User: The target is the FAD assembly factor SdhE from Methyloligella: MSETLELRRRRALYRATHRGSKEMDFLLGRYAGEAIGAMDDGDLTVLERLIDAPDPLLAECIYEGTRLGDAELDSLLGEIRRFHGFPAEPPQELTKN

The starting nanobody, numbered sequentially along its chain, is: QVQLVESGGGLVQPGGSLRLSCAASGFISDIFVMGWYRQAPGKQRELVARFYFSGGTYYADSVKGRFTISGDNAKNTVYLQMNSLKPEDTAVYYCNAILIDYGGGPSLKFYWGQGTQVTVSS

Folding the sequences together gives this model.
Amino acid sequence: MSETLELRRRRALYRATHRGSKEMDFLLGRYAGEAIGAMDDGDLTVLERLIDAPDPLLAECIYEGTRLGDAELDSLLGEIRRFHGFPAEPPQELTKN
Amino acid sequence: QVQLVESGGGLVQPGGSLRLSCAASGFISDIFVMGWYRQAPGKQRELVARFYFSGGTYYADSVKGRFTISGDNAKNTVYLQMNSLKPEDTAVYYCNAILIDYGGGPSLKFYWGQGTQVTVSS
Repeated sequence: MSETLELRRRRALYRATHRGSKEMDFLLGRYAGEAIGAMDDGDLTVLERLIDAPDPLLAECIYEGTRLGDAELDSLLGEIRRFHGFPAEPPQELTKN
Repeated sequence: QVQLVESGGGLVQPGGSLRLSCAASGFISDIFVMGWYRQAPGKQRELVARFYFSGGTYYADSVKGRFTISGDNAKNTVYLQMNSLKPEDTAVYYCNAILIDYGGGPSLKFYWGQGTQVTVSS
């Protein structure tokens, strides 16, 4: 049974806003709340893959700009960083340990 | 409004130690991260260490094993213990906090302290 695009959007938004911490609810849920209405099924697939990642890893990617090595996930992480006002790319002298 | 106050900087010989403190005060609802950046003359500000109030720490490669960040959630304060200091650690050290500011609608805000000078020289 296929699920409607709108149902899929609502479920992804719920998962993004109910991470179990105020920090991750804000980082992911605030972005998803603004962006999800424009996402098609392909975009939602990428978002759902990101949502499945552990919160400590997501926080590292968002705060430090660490790349996962997956072009679609890294592009989405870049959008999330830009949404919150992080630099699009880390400065050359600012590197992760 | 949130204010960050650093302390603990100073002049120290190579191999010495210093302990920096940064206390956040004001209307504080949810601090996610506090940390330390440093800026040497003529260089860009660089990340040194971060303390995640949800758990975890992060260190730049240049300080790993020598610097330790810790936090006191009850006081909204972080500390940077700096051991085995080298001349290249000389910089102004800035405290940073990342939090939600509800005053103008919920948004992520970045607050900075005024900085504390650390000088490592023989």

Advisor: All structures and binding effects here are inferred by computation, not observed in experiments.

User: The first mutant carries I100V and P106Y in the binder's CDR3, where both old residues pack against target Phe26. What happens?

Advisor: Computed binding goes up, making this the running best. Val100 stays on Phe26, while Tyr106 lies against target Arg30 and hydrogen-bonds to it through its backbone. The new contact may help, but the substitutions cannot be credited separately.

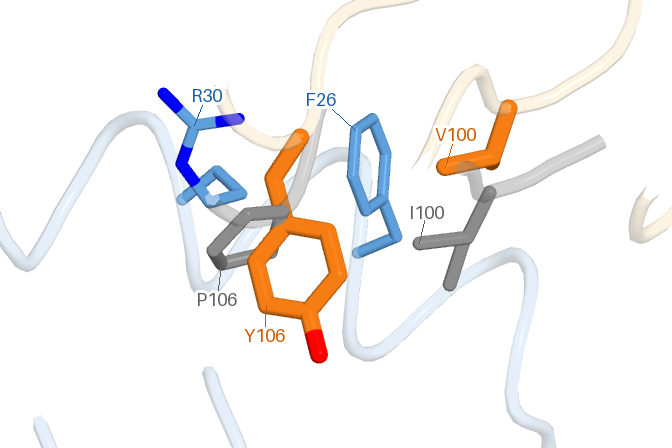
P106Y and I100V near target Phe26 and Arg30, with old side chains gray, new ones orange and target residues blue. These views use one predicted model apiece and draw its polar contacts as dashes; the description keeps to bonds found in a majority of the models.

User: What about V33P in CDR1, where the valine rests on target Tyr63?

Advisor: The mutant is more likely to bind, by the model, so Pro33 is carried forward. It still touches Tyr63, but the pose shifts. Binder Tyr52 gains target Ala59 and Glu60, and binder Phe53 forms a backbone hydrogen bond to target Glu23. The benefit probably comes from this repositioning.

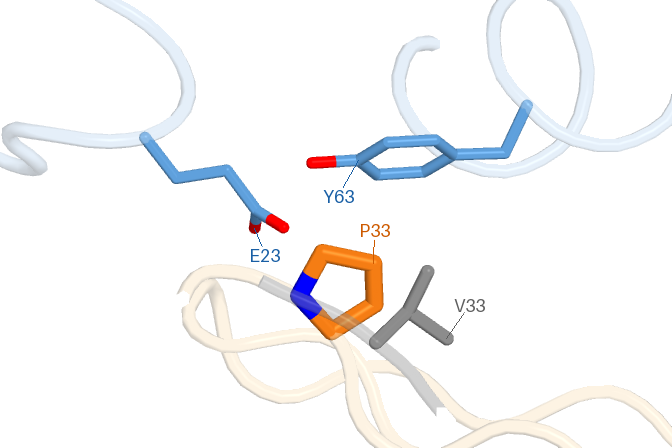
V33P with target Glu23 and Tyr63.

User: Next are Y52F, V100I and Y106P. Tyr52, in CDR2, touches target Ala59, Glu60 and Tyr63 and hydrogen-bonds to Glu64. Val100 meets target Phe26, and Tyr106 meets Phe26 and Arg30.

Advisor: Computed binding goes down sharply, and no reliable pose emerges. The mutant removes the hydroxyl that bonded to Glu64 and undoes both CDR3 substitutions, so either change could be responsible.

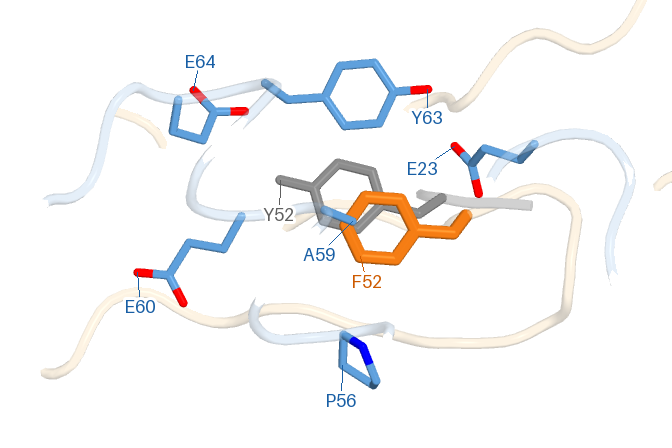
Y52F with target Glu23, Ala59, Tyr63 and Glu64.

User: And F32Q, V100Y and G105M? Phe32, in CDR1, covers target Lys22, Glu23 and Phe26. Val100 touches Phe26, and Gly105 grazes target Arg30.

Advisor: By the model, this mutant is much less likely to bind. Tyr100 keeps Phe26 and hydrogen-bonds to Arg30, but Gln32 and Met105 make no lasting contact. In the shifted pose, binder Tyr106 and Leu108 leave Phe26. Lost hydrophobic packing around that ring is a plausible cause.

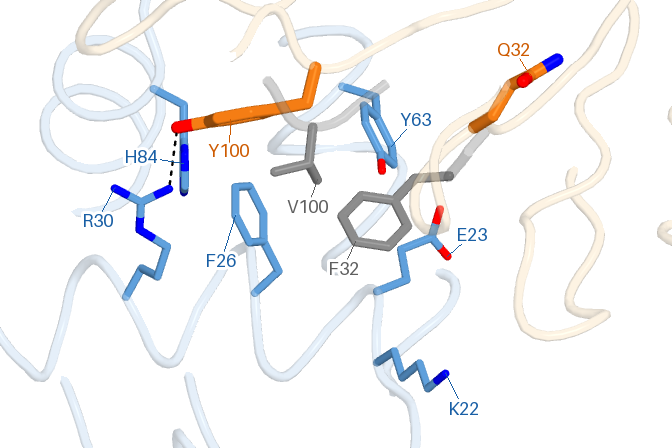
V100Y and F32Q with target Lys22, Glu23, Phe26 and Arg30.

User: Consider Y52G with F53Y. Tyr52 contacts target Ala59, Glu60, Tyr63 and Glu64, while Phe53 lies on target Lys22 and Glu23.

Advisor: Computed binding goes down steeply, with no trustworthy pose. Glycine gives up the tyrosine's packing and hydrogen bond, which may be the cost here. The running best keeps Pro33, Tyr52 and Phe53.

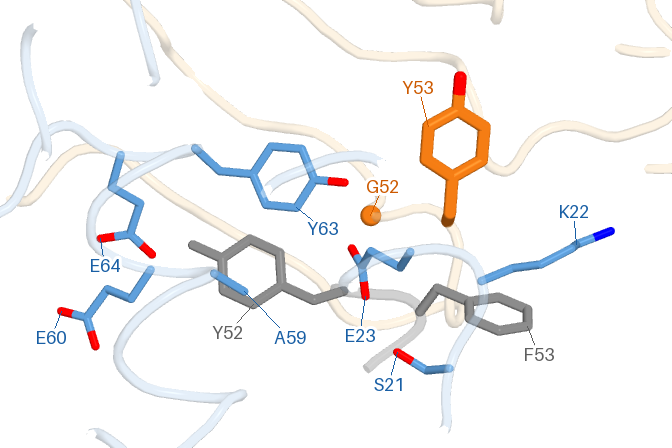
Y52G and F53Y with target Lys22, Glu23, Tyr63 and Glu64.

User: Suppose Y52G and F53Y come together with P33V, replacing the proline that sits on target Tyr63.

Advisor: Now computed binding goes up, and all three substitutions enter the running best. Val33 holds Tyr63, Gly52 only brushes target Glu23, and Tyr53 keeps the phenylalanine's contacts. The pose shifts, so that binder Phe32 reaches target Leu27 and framework Tyr37 hydrogen-bonds to target Glu64, although binder Asp30 loses its salt bridge to target Lys22.

Only position 33 separates this mutant from the previous one, so the effect of the CDR2 pair depends on that residue. Perhaps valine lets the loops settle in a way that rigid proline cannot.

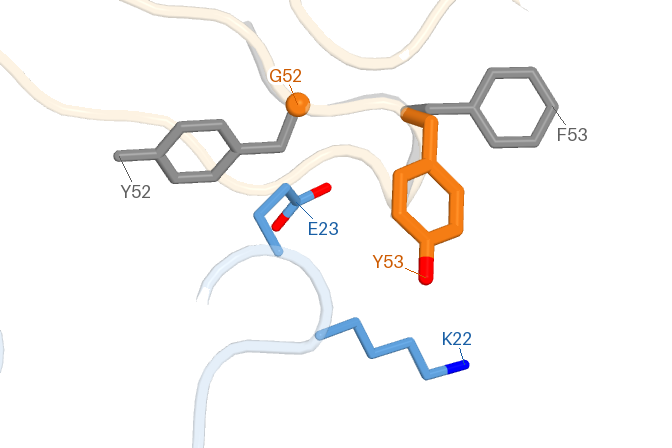
Y52G and F53Y with target Lys22 and Glu23, the old binder laid onto the new pose.

User: How do S54T and F110R fare? Ser54, in CDR2, touches target Lys22 and hydrogen-bonds to Glu23 through both side chain and backbone. Phe110, in CDR3, lies on the target loop at Gly85, Phe86 and Pro87.

Advisor: The mutant is far less likely to bind, by the model. Thr54 preserves the serine's contacts, whereas Arg110 leaves the loop and hydrogen-bonds to the backbone of target Tyr63. That points to lost aromatic packing at 110, without clearing the threonine.

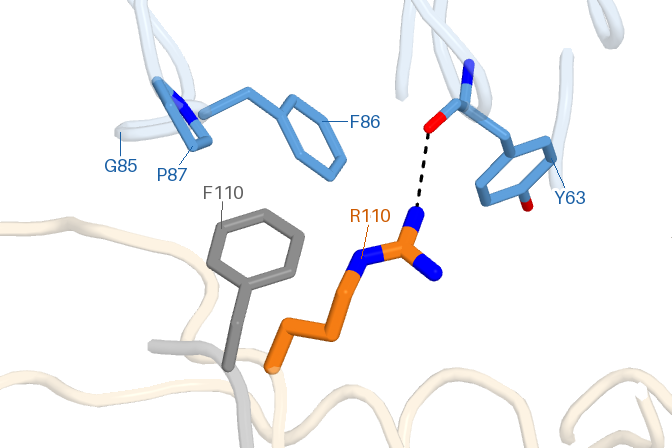
F110R with target Tyr63, Gly85, Phe86 and Pro87.

User: What about S54N and F110I, replacing the same partners of target Glu23 and the Phe86 loop?

Advisor: Computed binding again goes down a long way. Asn54 loses the hydrogen bonds to Glu23, as does the backbone of binder Tyr53. Ile110 retains only Phe86. Both sites are disturbed, and either could account for the drop.

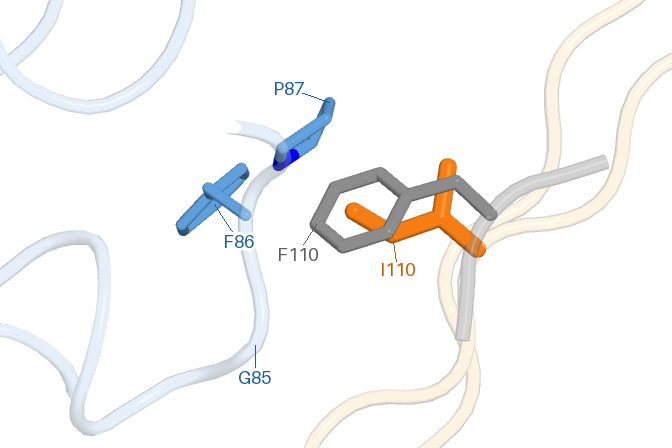
F110I with target Gly85, Phe86 and Pro87.

User: Take R50V and Y106F. Arg50, in CDR2, packs on target Tyr63 and forms a salt bridge with Glu64. Tyr106 now touches target Phe26, Arg30, Phe83 and His84, hydrogen-bonding to the histidine.

Advisor: This pair makes the nanobody much less likely to bind, by the model. Val50 keeps Tyr63 but cannot form the salt bridge, and Phe106 retains only Arg30. As the pose shifts, binder Tyr37 releases Glu64 and binder Leu108 loses its backbone bond to His84. Removing polar anchors at both sites probably explains it.

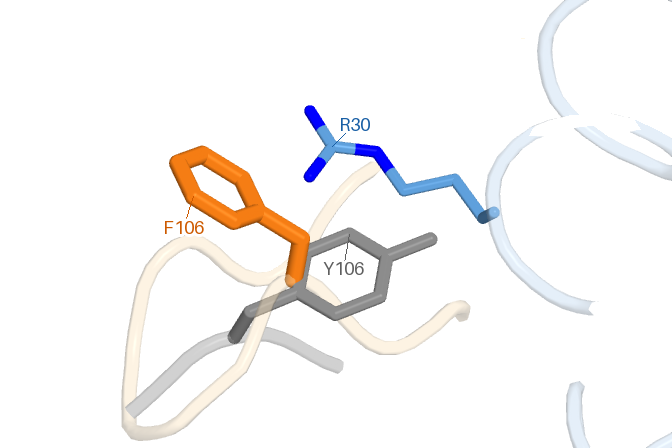
Y106F with target Arg30, the old binder laid onto the new pose.

User: And V33P with R50Y? Both old residues touch target Tyr63, and the arginine pairs with Glu64.

Advisor: Computed binding goes down heavily, and the model finds no convincing pose. Pro33 has already fared poorly alongside Gly52 and Tyr53, and tyrosine lacks the charge to pair with Glu64, so both substitutions are suspect.

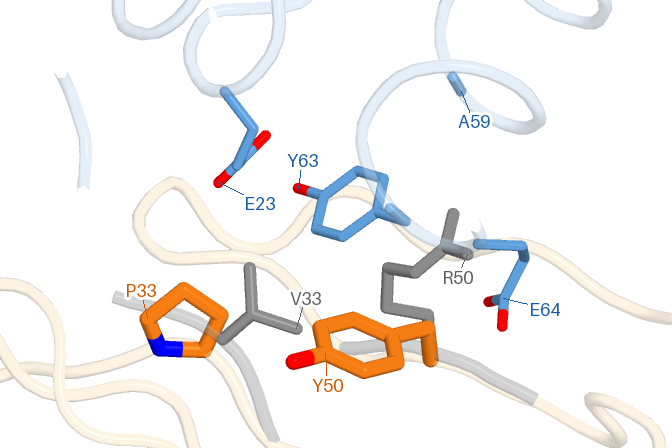
R50Y and V33P with target Tyr63 and Glu64, the mutant laid onto the earlier design's pose.

User: What does F110W do alone, in place of the ring on target Gly85, Phe86 and Pro87?

Advisor: Computed binding is essentially unchanged, and the running best keeps Phe110. Trp110 holds Phe86 and trades the other loop contacts for target Tyr63. A large aromatic side chain seems to serve here even when it sits differently.

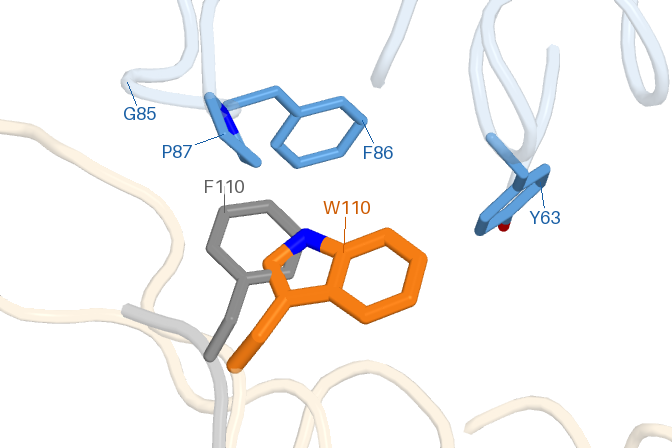
F110W with target Tyr63, Gly85, Phe86 and Pro87.

User: Then V33A, shortening the side chain on target Tyr63?

Advisor: By the model, the mutant is far less likely to bind. Ala33 scarcely reaches Tyr63, and binder Tyr53 and Ser54 lose their hydrogen bonds to target Glu23. Valine's bulk probably both fills the space against Tyr63 and helps position CDR2.

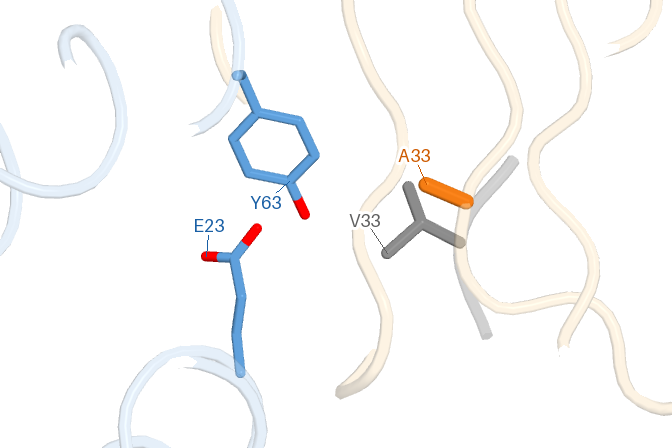
V33A with target Glu23 and Tyr63.

User: Another mutant combines F32H, S54W and Y106L. Phe32 packs on target Glu23, Phe26 and Leu27, Ser54 bonds to Glu23, and Tyr106 spans target Phe26, Arg30, Phe83 and His84.

Advisor: Computed binding goes down greatly, and the nanobody docks differently. His32 hydrogen-bonds to Glu23, Trp54 moves to target Tyr63 and Glu64, and Leu106 lands on target Lys22, Glu23 and Phe26. The original arrangement apparently cannot accommodate all three, though no single one can be blamed.

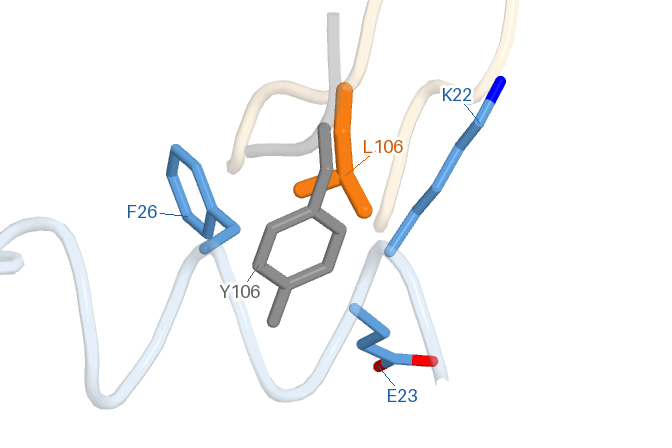
Y106L with target Lys22, Glu23 and Phe26, the old binder laid onto the new pose.

User: What of R50P, at the arginine that touches target Tyr63 and pairs with Glu64?

Advisor: It leaves the nanobody much less likely to bind, by the model. Pro50 still touches Tyr63, but the salt bridge disappears, as does binder Tyr37's hydrogen bond to Glu64. Every replacement tried at 50 removes the positive charge, suggesting that Glu64 needs that partner. Proline may also strain the backbone.

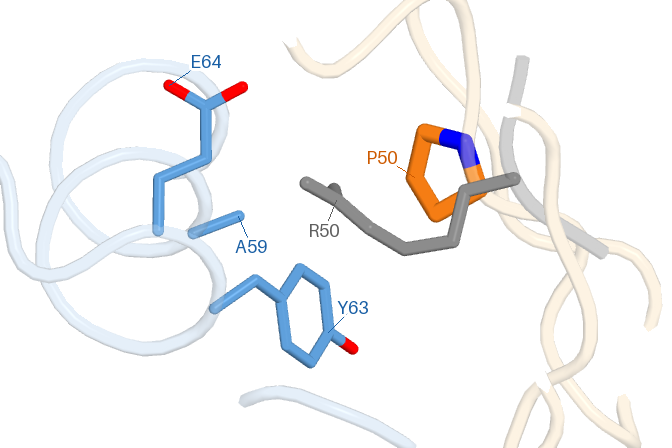
R50P with target Ala59, Tyr63 and Glu64.

User: How about S107D in CDR3? The serine makes only glancing contact with target His84 and Gly85.

Advisor: Computed binding goes down sharply. Asp107 has no stable target contact, binder Tyr106 loses target Phe83, and binder Ser54 loses its bonds to target Glu23. The charge may disturb the loop, but the contacts do not clearly explain so large an effect.

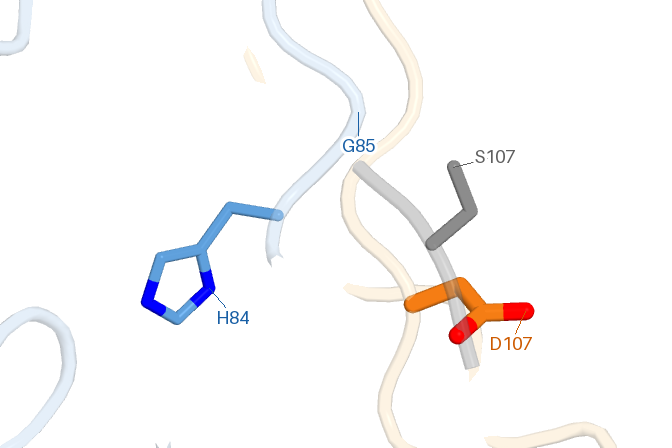
S107D with target His84 and Gly85.

User: And F110K, replacing the ring on the target's Gly85 to Pro87 stretch?

Advisor: The mutant is less likely to bind, by the model, though the drop is moderate. Lys110 touches target Phe86 and hydrogen-bonds to the backbone of target Tyr63, but loses Gly85 and Pro87. Its flexible chain probably replaces only part of an aromatic ring's packing.

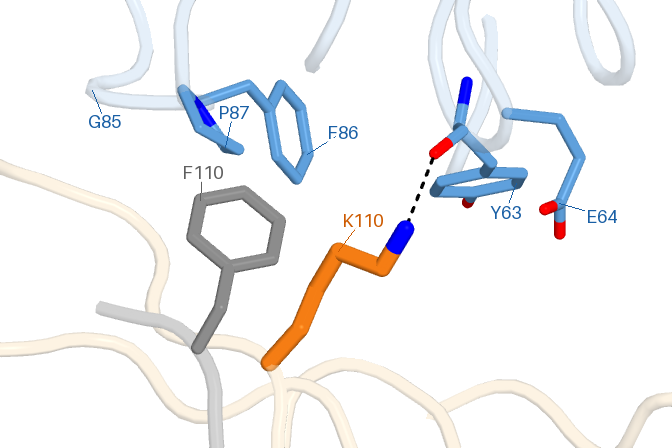
F110K with target Tyr63, Gly85, Phe86 and Pro87.

User: What happens with Y106T? The tyrosine packs on target Phe26, Arg30, Phe83 and His84, and bonds to His84.

Advisor: Computed binding goes down by a wide margin. Thr106 touches only target His84 and Gly85, the pose shifts, and binder Ser54 comes away from target Lys22 and Glu23. Threonine is probably too short to bridge the Phe26 helix and His84 as tyrosine does.

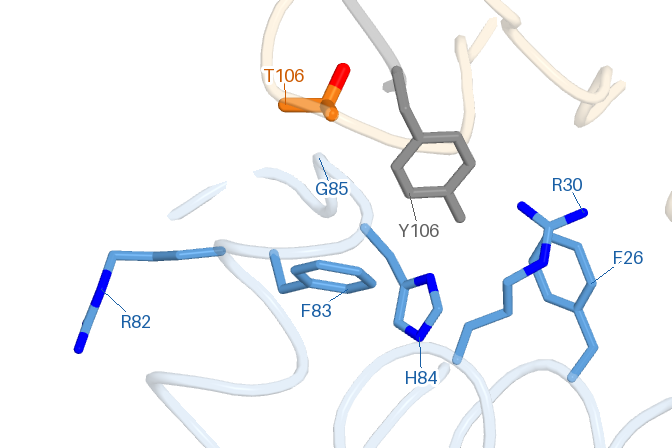
Y106T with target Phe26, Arg30, Phe83, His84 and Gly85.

User: Consider S54G with Y102R. Ser54 touches target Lys22 and bonds to Glu23, while Tyr102, in CDR3, just skims target Arg30.

Advisor: This mutant is far less likely to bind, by the model. Neither new residue holds a target contact. Binder Tyr53 loses its bond to Glu23, and binder Tyr106 its bond to target His84. Losing the serine hydroxyl could be responsible, as could placing a positive charge near Arg30.

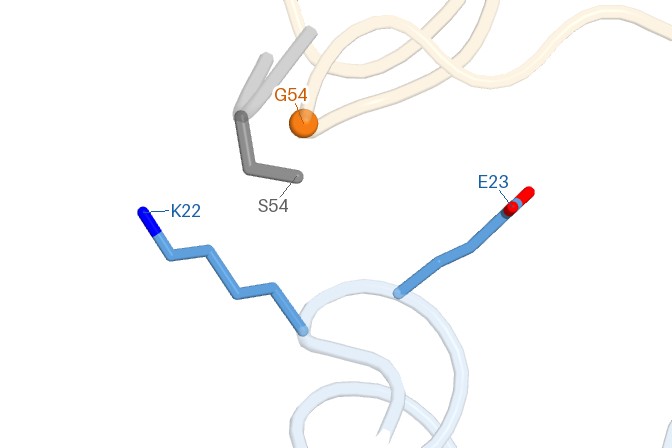
S54G with target Lys22 and Glu23.

User: And G52L, where the glycine hardly touches target Glu23?

Advisor: Computed binding goes down steeply. Leu52 only grazes target Tyr63, and the shifted pose pulls binder Tyr53 off target Lys22 and Glu23. Tyrosine fitted at 52 in the earlier poses, but this one seems to depend on leaving the space free.

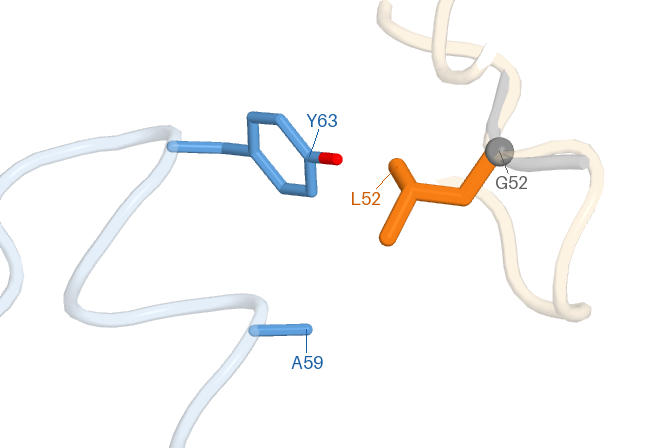
G52L with target Ala59 and Tyr63, the old binder laid onto the new pose.

User: Which design is best overall, and what does this target want?

Advisor: The best is the sixth mutant, which differs from the start by Y52G, F53Y, I100V and P106Y. It is far more likely to bind than the start, by the model, and its interface is predicted with confidence: QVQLVESGGGLVQPGGSLRLSCAASGFISDIFVMGWYRQAPGKQRELVARFGYSGGTYYADSVKGRFTISGDNAKNTVYLQMNSLKPEDTAVYYCNAILVDYGGGYSLKFYWGQGTQVTVSS

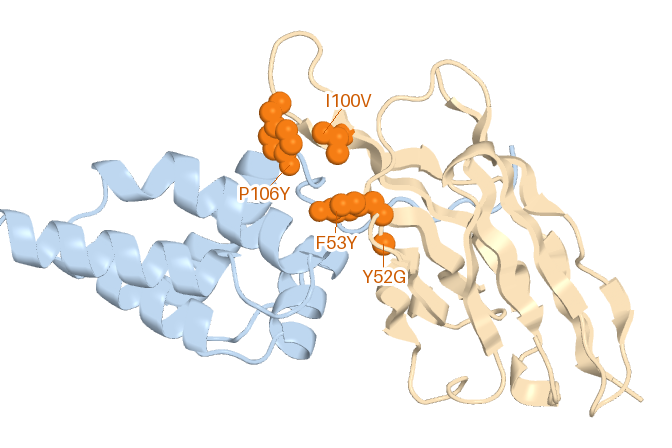
The final complex, with the target pale blue, the binder pale orange and side chains that differ from the start as orange spheres.

The predictions favor aromatic packing secured by polar anchors. On one side, binder Phe32 covers target Glu23, Phe26 and Leu27, while binder Tyr53 and Ser54 hydrogen-bond to Glu23. Target Tyr63 takes hydrophobic side chains, binder Val33 and Ile98, and target Glu64 takes a positive charge at binder position 50, supported by Tyr37.

In CDR3, the predictions favor tyrosine at 106 to link target Phe26, Arg30, Phe83 and His84, Leu108 against His84 and Phe86, and phenylalanine or tryptophan at 110 against Phe86. Framework Tyr94 and Trp112 add packing on target Leu94.

In this pose, they argue against bulk at binder position 52, alanine or proline at 33, loss of Arg50, a short side chain at 106, aspartate at 107 and a positive charge at 110. Positions 33, 52 and 53 are best judged together, since the residue favored at 33 changes with the other two.